# Designing a minibinder for TusC

The target is sulfurtransferase complex subunit TusC from Buchnera aphidicola, and the binder has 87 residues. All structures and outcomes here are model predictions, plausible but untested by experiment.

Target sequence: MKKIAVIFSNTPYGNYIGLDGLKFALSASCYLKKISFFFINDGVFYIINNKNKNLIVSHSFYSYFKLLKLYNINNFYLCYDSLLKRGLHNHVDFVIKVNICSFLNIRYQINKFDIIFNF

Starting binder: PLTLGQLALRTMIALDKAESPEEARDVLRRYAERFLREGQIKRATVRDAPDDPDIVIVNLWKSPTESAEMFVRLSKIRVRKANPQRN

The predicted pose of the binder on its target:
């Protein structure tokens, strides 16, 4: 069974590509040894919970995060350097529990995976 | 028509059956070609990473703005020649 990394590096706004990535992850979960999610660059906006609606992630995407949790998929990593670059480094309200890591640590971890999907 | 996620899943399952890096490359090319023939995608590329020959890069496009990318590390492909369940 494979270890799979799923990277979200592009904005969630104005497209459905991130949603396709989450649907893939749910469908693939029974064929995987391990799946981990990495939110880098503009992909950090998938995780930010901003009640002022300036950085709102779609309701559908949030619902799929809940389903991943039910499937015991809990390996979510958020790039600190990407938050810092966007002035979000002091944000404390995320839509799910995430592990905040440096970009270098994320790059090191991703290299251990068998297949990497970039959505 | 299948979504990009469903195409990725079918490709991943076929990769799990590959017994060598060469077979894995063949799977990736055959499935990309199959998806094109079936009209599931409009464009596909399968290429070795320019700086790392251990990595094959697959891109699948349904449209200029709807695509997925896979990075497959060939050194991680499981060899099936010594199947312990058959011994």
């Amino acid at each position: 069974m494979k270890k799979i990394a799923v990277i979200f590096s592009n904005t969630p706004y104005g497209n459905y590509i991130g949603l396709d990535g989450l649907k893939f992850a749910l469908s693939a979960s029974c064929y995987l040894k391990k799946i981990s999610f990495f939110f880098i660059n503009d992909g950090v906006f998938y995780i930010i919970n901003n009640k002022n609606k300036n950085l709102i992630v779609s309701h559908s995407f949030y619902s799929y995060f809940k389903l991943l949790k039910l499937y015991n998929i809990n390996n979510f990593y958020l790039c600190y350097d990407s938050l810092l670059k966007r002035g979000l480094h002091n944000h404390v309200d995320f839509v799910i529990k995430v592990n905040i890591c440096s970009f270098l640590n994320i790059r090191y971890q991703i290299n251990k995976f068998d297949i990497i999907f970039n959505f | 028509p299948l979504t990009l996620g469903q195409l990725a899943l079918r490709t991943m399952i076929a990769l799990d059956k590959a017994e060598s890096p060469e077979e894995a490359r063949d799977v990736l090319r055959r499935y990309a070609e199959r998806f094109l023939r079936e009209g599931q995608i409009k464009r596909a590329t399968v290429r070795d990473a320019p700086d790392d020959p251990d990595i094959v890069i697959v891109n699948l496009w349904k449209s200029p703005t709807e695509s997925a990318e896979m990075f497959v590390r060939l050194s991680k492909i499981r060899v099936r020649k010594a199947n312990p369940q058959r011994n």

The binder's first helix lies against a target helix bearing Phe24, Ala28 and Tyr31. Its third strand pairs with the target's edge from Asp114 to Asn118 through backbone hydrogen bonds. Each round changes binder residues in the working design, the best so far.

## Round 1: histidine in place of Glu66, aspartate in place of Glu69

Problem: Does this pair give the target a stronger predicted partner than the working design?

Solution: No, an equivalent one, so neither is kept. His66 sits closer against target Ile17, and Asp69 adds a hydrogen bond to target Asn118 while preserving the backbone pairing. These extra strand contacts bring no evident gain.

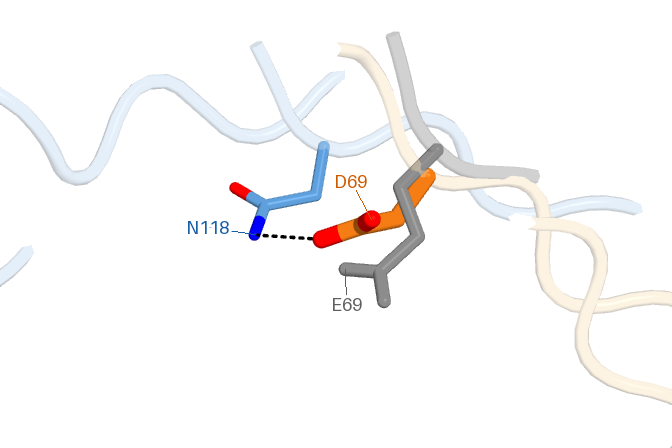
Aspartate in place of Glu69 near target Asn118, with the old side chain gray, the new one orange and the target blue. Only one of the repeated predictions is pictured each time, with dashes for its possible hydrogen bonds; the text counts only contacts that most of the models share.

## Round 2: tyrosine in place of Ile13, alanine in place of Phe71

Problem: Are these changes expected to enhance or reduce affinity?

Solution: Neither, and both are dropped. Helix position 13 still touches target Tyr31. Ala71 retains both the contact and the backbone bond with target Ile116, suggesting that this strand position can manage without a ring.

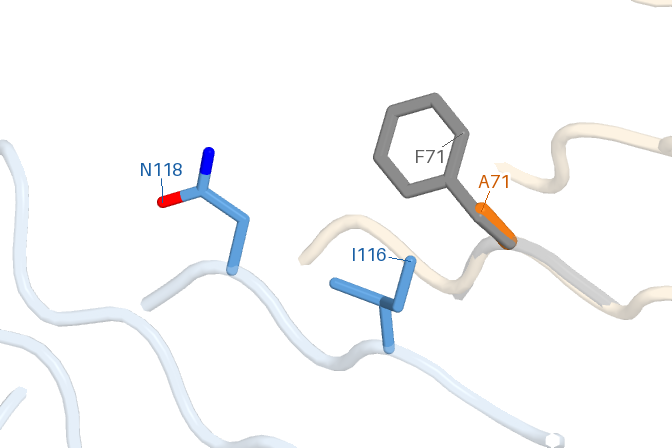
Alanine in place of Phe71, with target Ile116 and Asn118.

## Round 3: phenylalanine in place of Leu15

Problem: Which way does predicted binding move?

Solution: Downward, so Leu15 stays. The ring meets target Ile115 as leucine does, but binder Met12 loses target Tyr31. The added bulk may shift the helix.

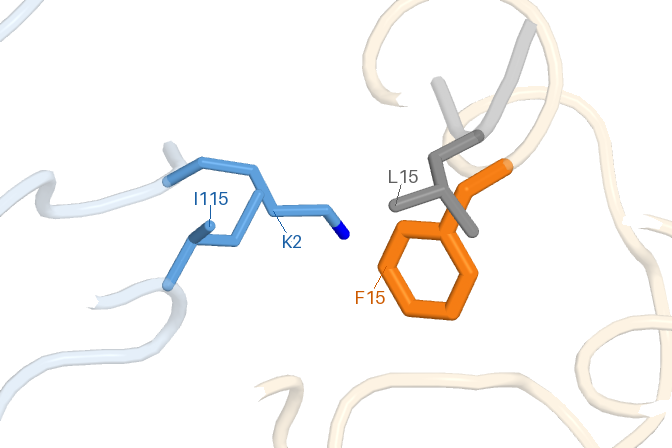
Phenylalanine in place of Leu15, with target Lys2 and Ile115.

## Round 4: arginine in place of Leu15, glutamate in place of Lys76

Problem: Does the target gain a stronger predicted partner?

Solution: No, a far weaker one, which the model cannot place reliably and which is discarded. A charge replaces the leucine beside nonpolar target Ile115, and an acid replaces the third-helix lysine beside target Asp114. Either could contribute.

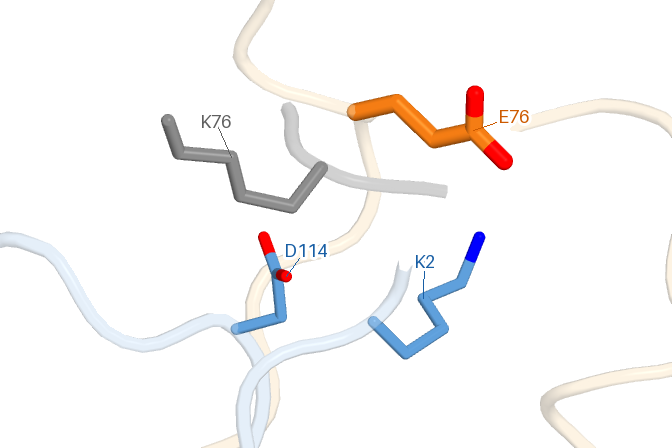
Glutamate in place of Lys76, with target Lys2 and Asp114.

## Round 5: leucine in place of Met12

Problem: Is leucine expected to enhance or reduce affinity?

Solution: To enhance it greatly, and this becomes the working design. Methionine touches target Ile4, Ala28, Tyr31 and Leu32; leucine keeps Ile4 and reaches Phe24. Its compact, less flexible side chain probably fits this hydrophobic hollow better.

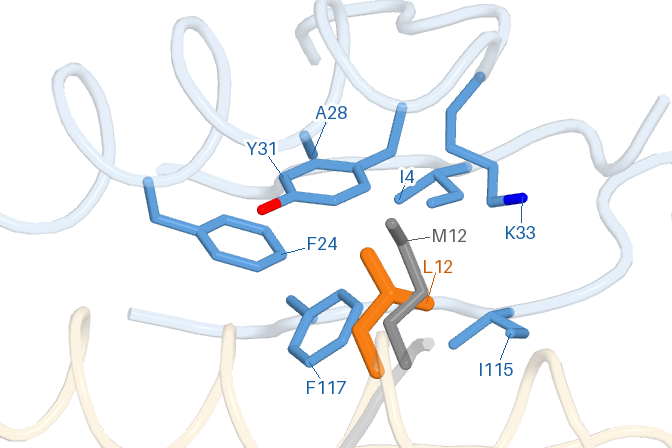
Leucine in place of Met12, with target residues including Ile4, Phe24 and Ala28.

## Round 6: lysine in place of Leu12, leucine in place of Ala68, serine in place of Phe71, glutamate in place of Arg73

Problem: Where does predicted binding go with these together?

Solution: Sharply downward, leaving no trustworthy arrangement, and none is kept. Burying lysine by target Ile4 and Phe24 is a likely cost. However, the strand positions facing target Phe119, Ile116 and Asp114 also change, so the cause is not isolated.

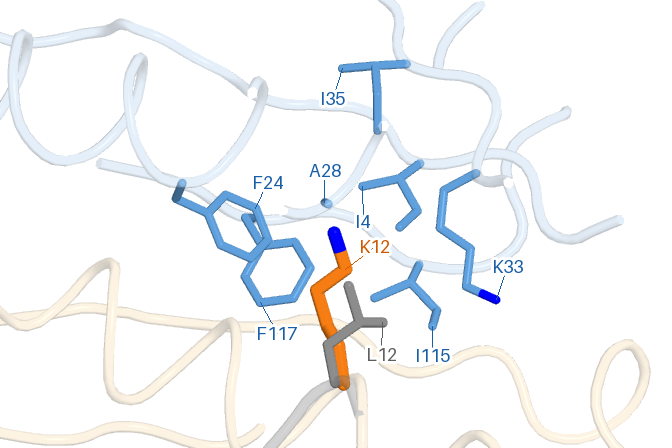
Lysine in place of Leu12, overlaid on the earlier pose near target Ile4, Phe24 and Phe117.

## Round 7: valine in place of Leu12, threonine in place of Lys76

Problem: Is the resulting partner predicted to be stronger?

Solution: No, much weaker, and it is set aside. Val12 keeps target Ile4 and Phe24 and adds Phe117, while Thr76 still touches target Asp114. Binder Arg73 even gains a hydrogen bond to target Asn111's backbone. These contacts do not explain the loss, though valine may underfill the hollow and threonine removes a positive charge.

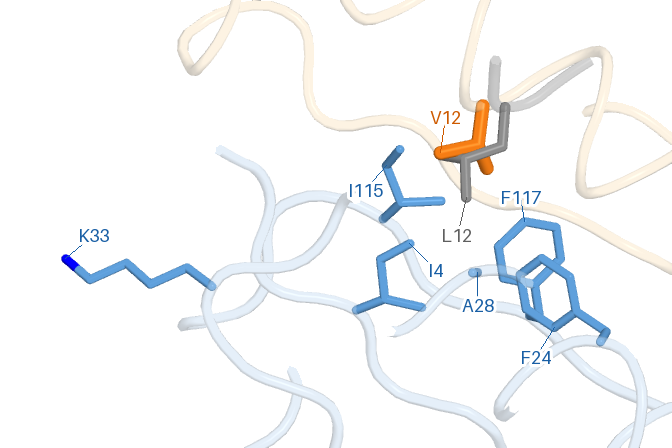
Valine in place of Leu12, with target residues including Ile4, Phe24 and Phe117.

## Round 8: valine in place of Ala68, arginine in place of Lys76

Problem: Should we expect affinity to be enhanced or reduced?

Solution: Enhanced, and both are carried forward. Valine offers more nonpolar surface to target Phe119. Arginine adds a salt bridge with target Asp114 and a hydrogen bond to target Lys112's backbone. Either or both could account for the gain.

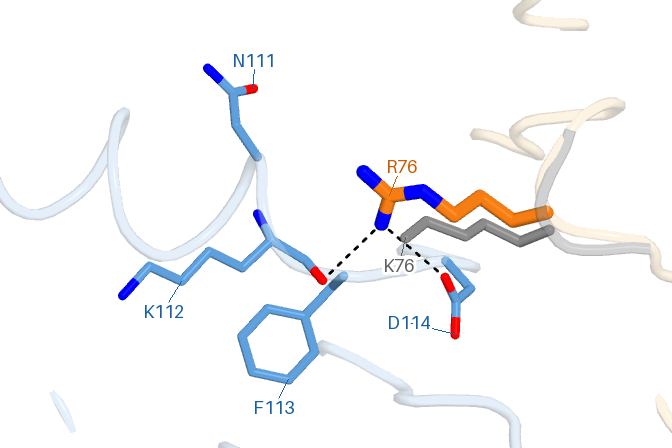
Arginine in place of Lys76, with target Asn111, Lys112, Phe113 and Asp114.

## Round 9: phenylalanine in place of Leu12, serine in place of Met70

Problem: In which direction does modelled binding move?

Solution: Steeply downward, so both are rejected. In the working design, Leu12 now touches target Phe24, Leu32 and Phe117. Phenylalanine reaches more widely, including target Lys2 and Tyr31, but loses Phe24 and Phe117. Ser70 gives up target Ile115. An oversized ring and a stripped hydrophobic contact are both plausible causes.

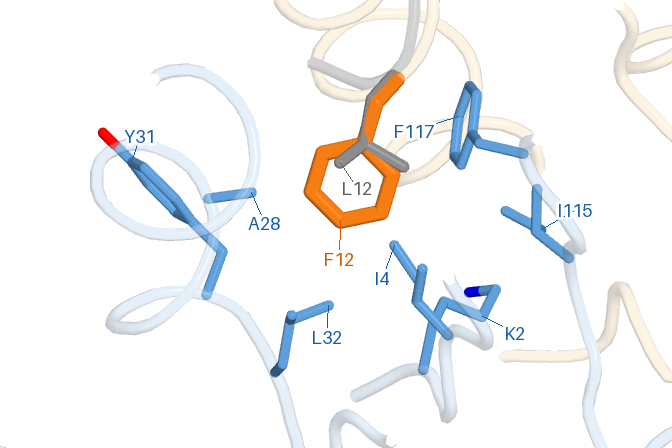
Phenylalanine in place of Leu12, with target residues including Ile4, Tyr31 and Leu32.

## Round 10: leucine in place of Ala8, glutamate in place of Asp16, asparagine in place of Arg73, glutamate in place of Arg76

Problem: Does this set make a stronger predicted partner?

Solution: No, a comparable one, and the working design stands. Leu8 adds target Phe119. Glu16 trades a salt bridge with target Lys2 for a bond to its backbone, and Asn73 preserves the strand pairing. Glu76 loses arginine's bonds and puts like charge beside target Asp114. That this is tolerated points toward Arg15 as the larger problem in round 4.

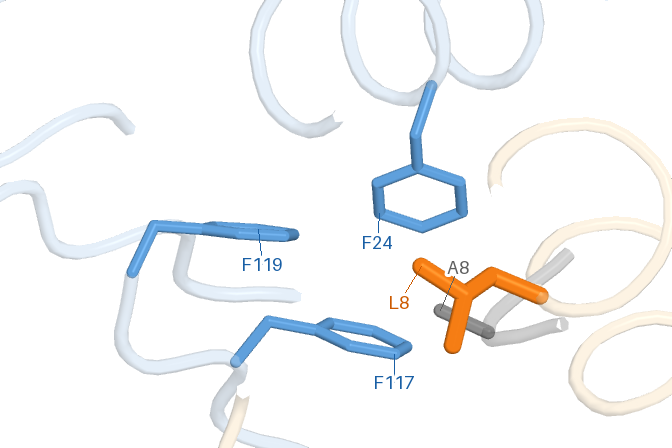
Leucine in place of Ala8, with target Phe24, Phe117 and Phe119.

## Round 11: arginine in place of Ser67

Problem: Is arginine expected to raise or lower affinity?

Solution: Neither, so serine remains. Serine only grazes target Ile17 and Asn118, whereas arginine hydrogen-bonds to the Asn118 backbone. Competition from water may cancel the benefit.

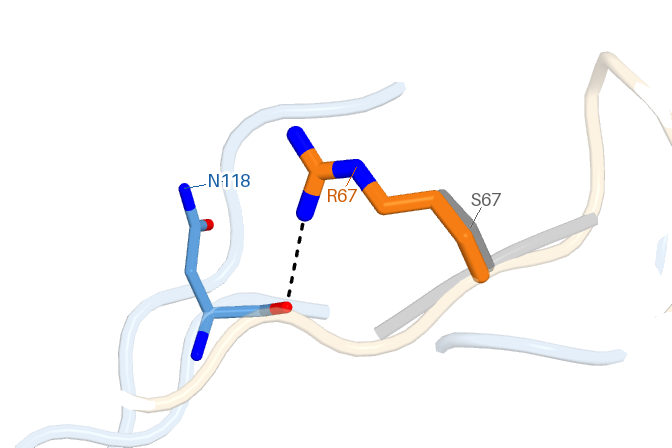
Arginine in place of Ser67, with target Asn118.

## Round 12: methionine in place of Pro1

Problem: Which way does computed binding shift?

Solution: It stays flat, and proline is retained. Neither residue makes lasting contact with the target from this terminal loop.

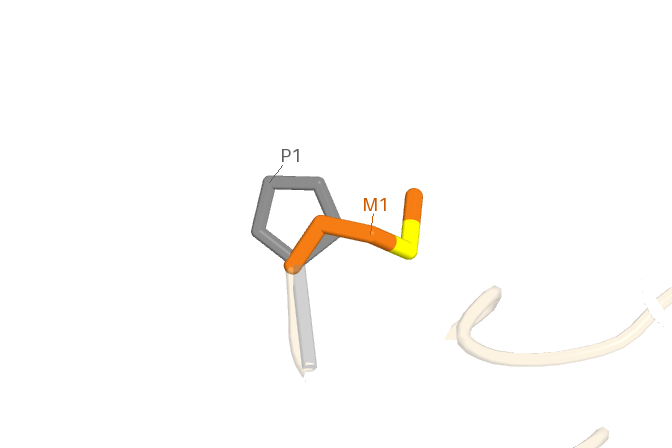
Methionine in place of Pro1, with no target residue close enough to draw.

## Round 13: leucine in place of Ala8

Problem: On its own, does leucine make a stronger predicted partner?

Solution: No, an equivalent one, so alanine stays. Leucine adds target Phe119 to Phe24 and Phe117. As in round 10, though, binder Thr3, Leu4 and Gly5 lose their hydrogen bonds to target Asp20. The gain and loss may cancel.

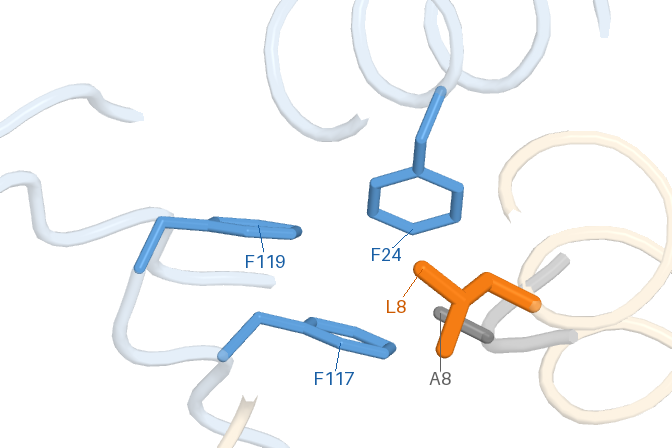
Leucine alone in place of Ala8, with target Phe24, Phe117 and Phe119.

## Round 14: isoleucine in place of Glu66, lysine in place of Arg76, valine in place of Ile77, asparagine in place of Arg80

Problem: Is this combination expected to enhance or reduce affinity?

Solution: To enhance it, and all are adopted. The changed sites offer little explanation. Ile66 leaves target Ile17 and grazes Asn15, Lys76 loses arginine's bonds, Val77 still only brushes target Lys2, and Asn80 has no stable contact. Elsewhere, binder Leu9 gains target Tyr31 and binder Asp16 forms a salt bridge with target Lys33, while binder Leu15 loses target Ile115. The helix may be seated better.

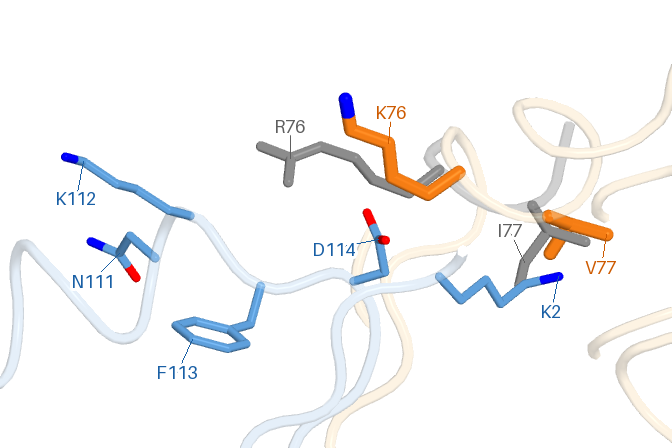
Lysine in place of Arg76 and valine in place of Ile77, with target residues including Lys2, Lys112 and Asp114.

## Round 15: tyrosine in place of Ala8, tyrosine in place of Ile13

Problem: Where do these take predicted binding?

Solution: Downward, and neither is kept. Tyr8 reaches target Phe119, but Tyr13 only skims target Tyr31. Binder Leu9 also loses Tyr31, and binder Thr3 loses target Asp20. Since round 2 tolerates Tyr13, crowding at position 8 is the likelier cause, though it is not isolated.

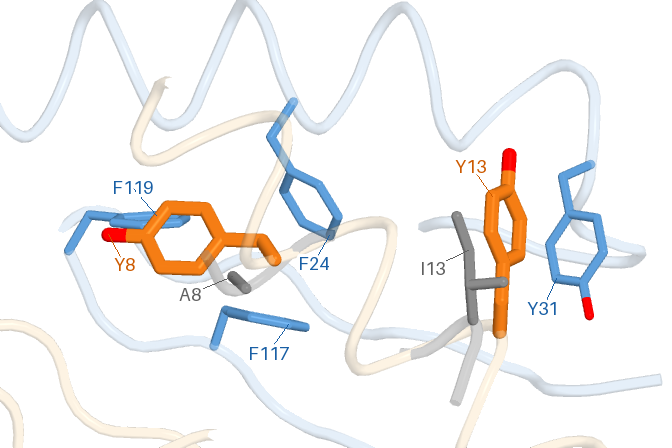
Tyrosines in place of Ala8 and Ile13, with target Phe24, Tyr31, Phe117 and Phe119.

## Round 16: aspartate in place of Ala8, alanine in place of Leu9, arginine in place of Leu12, glutamine in place of Asn80

Problem: Does the target get a stronger predicted partner?

Solution: No, a far weaker one with no dependable placement, and it is dropped. Positions 8 and 12 bring charges to the patch around target Phe24 and Phe117, while Ala9 removes much of a side chain lying along the target helix. Together they probably dismantle the hydrophobic core of the interface.

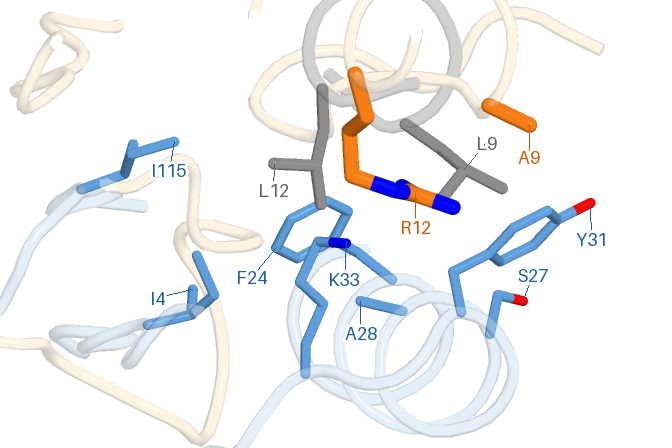
Arginine in place of Leu12 and alanine in place of Leu9, overlaid on the earlier pose near target Phe24, Ala28 and Tyr31.

## The final design and what TusC wants

The best design comes from round 14, with a confidently modelled interface and far better predicted binding than the start. It carries Leu12, Ile66, Val68, Val77 and Asn80, with position 76 back to lysine.

Final binder: PLTLGQLALRTLIALDKAESPEEARDVLRRYAERFLREGQIKRATVRDAPDDPDIVIVNLWKSPTISVEMFVRLSKVRVNKANPQRN

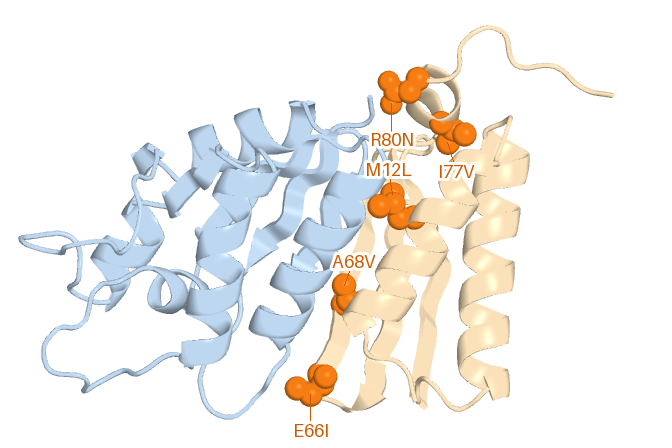
The final complex, with the target pale blue, the binder pale orange and side chains differing from the start as orange spheres.

The predictions favor a snug hydrophobic helix face against target Phe24, Ala28, Tyr31 and Phe117. Leucine at binder position 12 is the clearest gain, flanked by Ala8, Leu9 and Ile13, with Leu15 preferred to phenylalanine. Polar contacts hold both ends: binder residues 3 to 5 meet target Asp20, and binder Asp16 meets target Lys2 and Lys33.

Along the strand, the favored designs keep backbone pairing at binder positions 69, 71 and 73, with nonpolar Val68 and Met70 against target Phe119 and Phe117. Position 76 accepts lysine or arginine, and its salt bridge appears dispensable.

The predictions argue against charges at binder positions 8, 12 and 15 and against aromatic bulk there, although most of that evidence comes from combined changes. Extra hydrogen bonds at the rim earn little.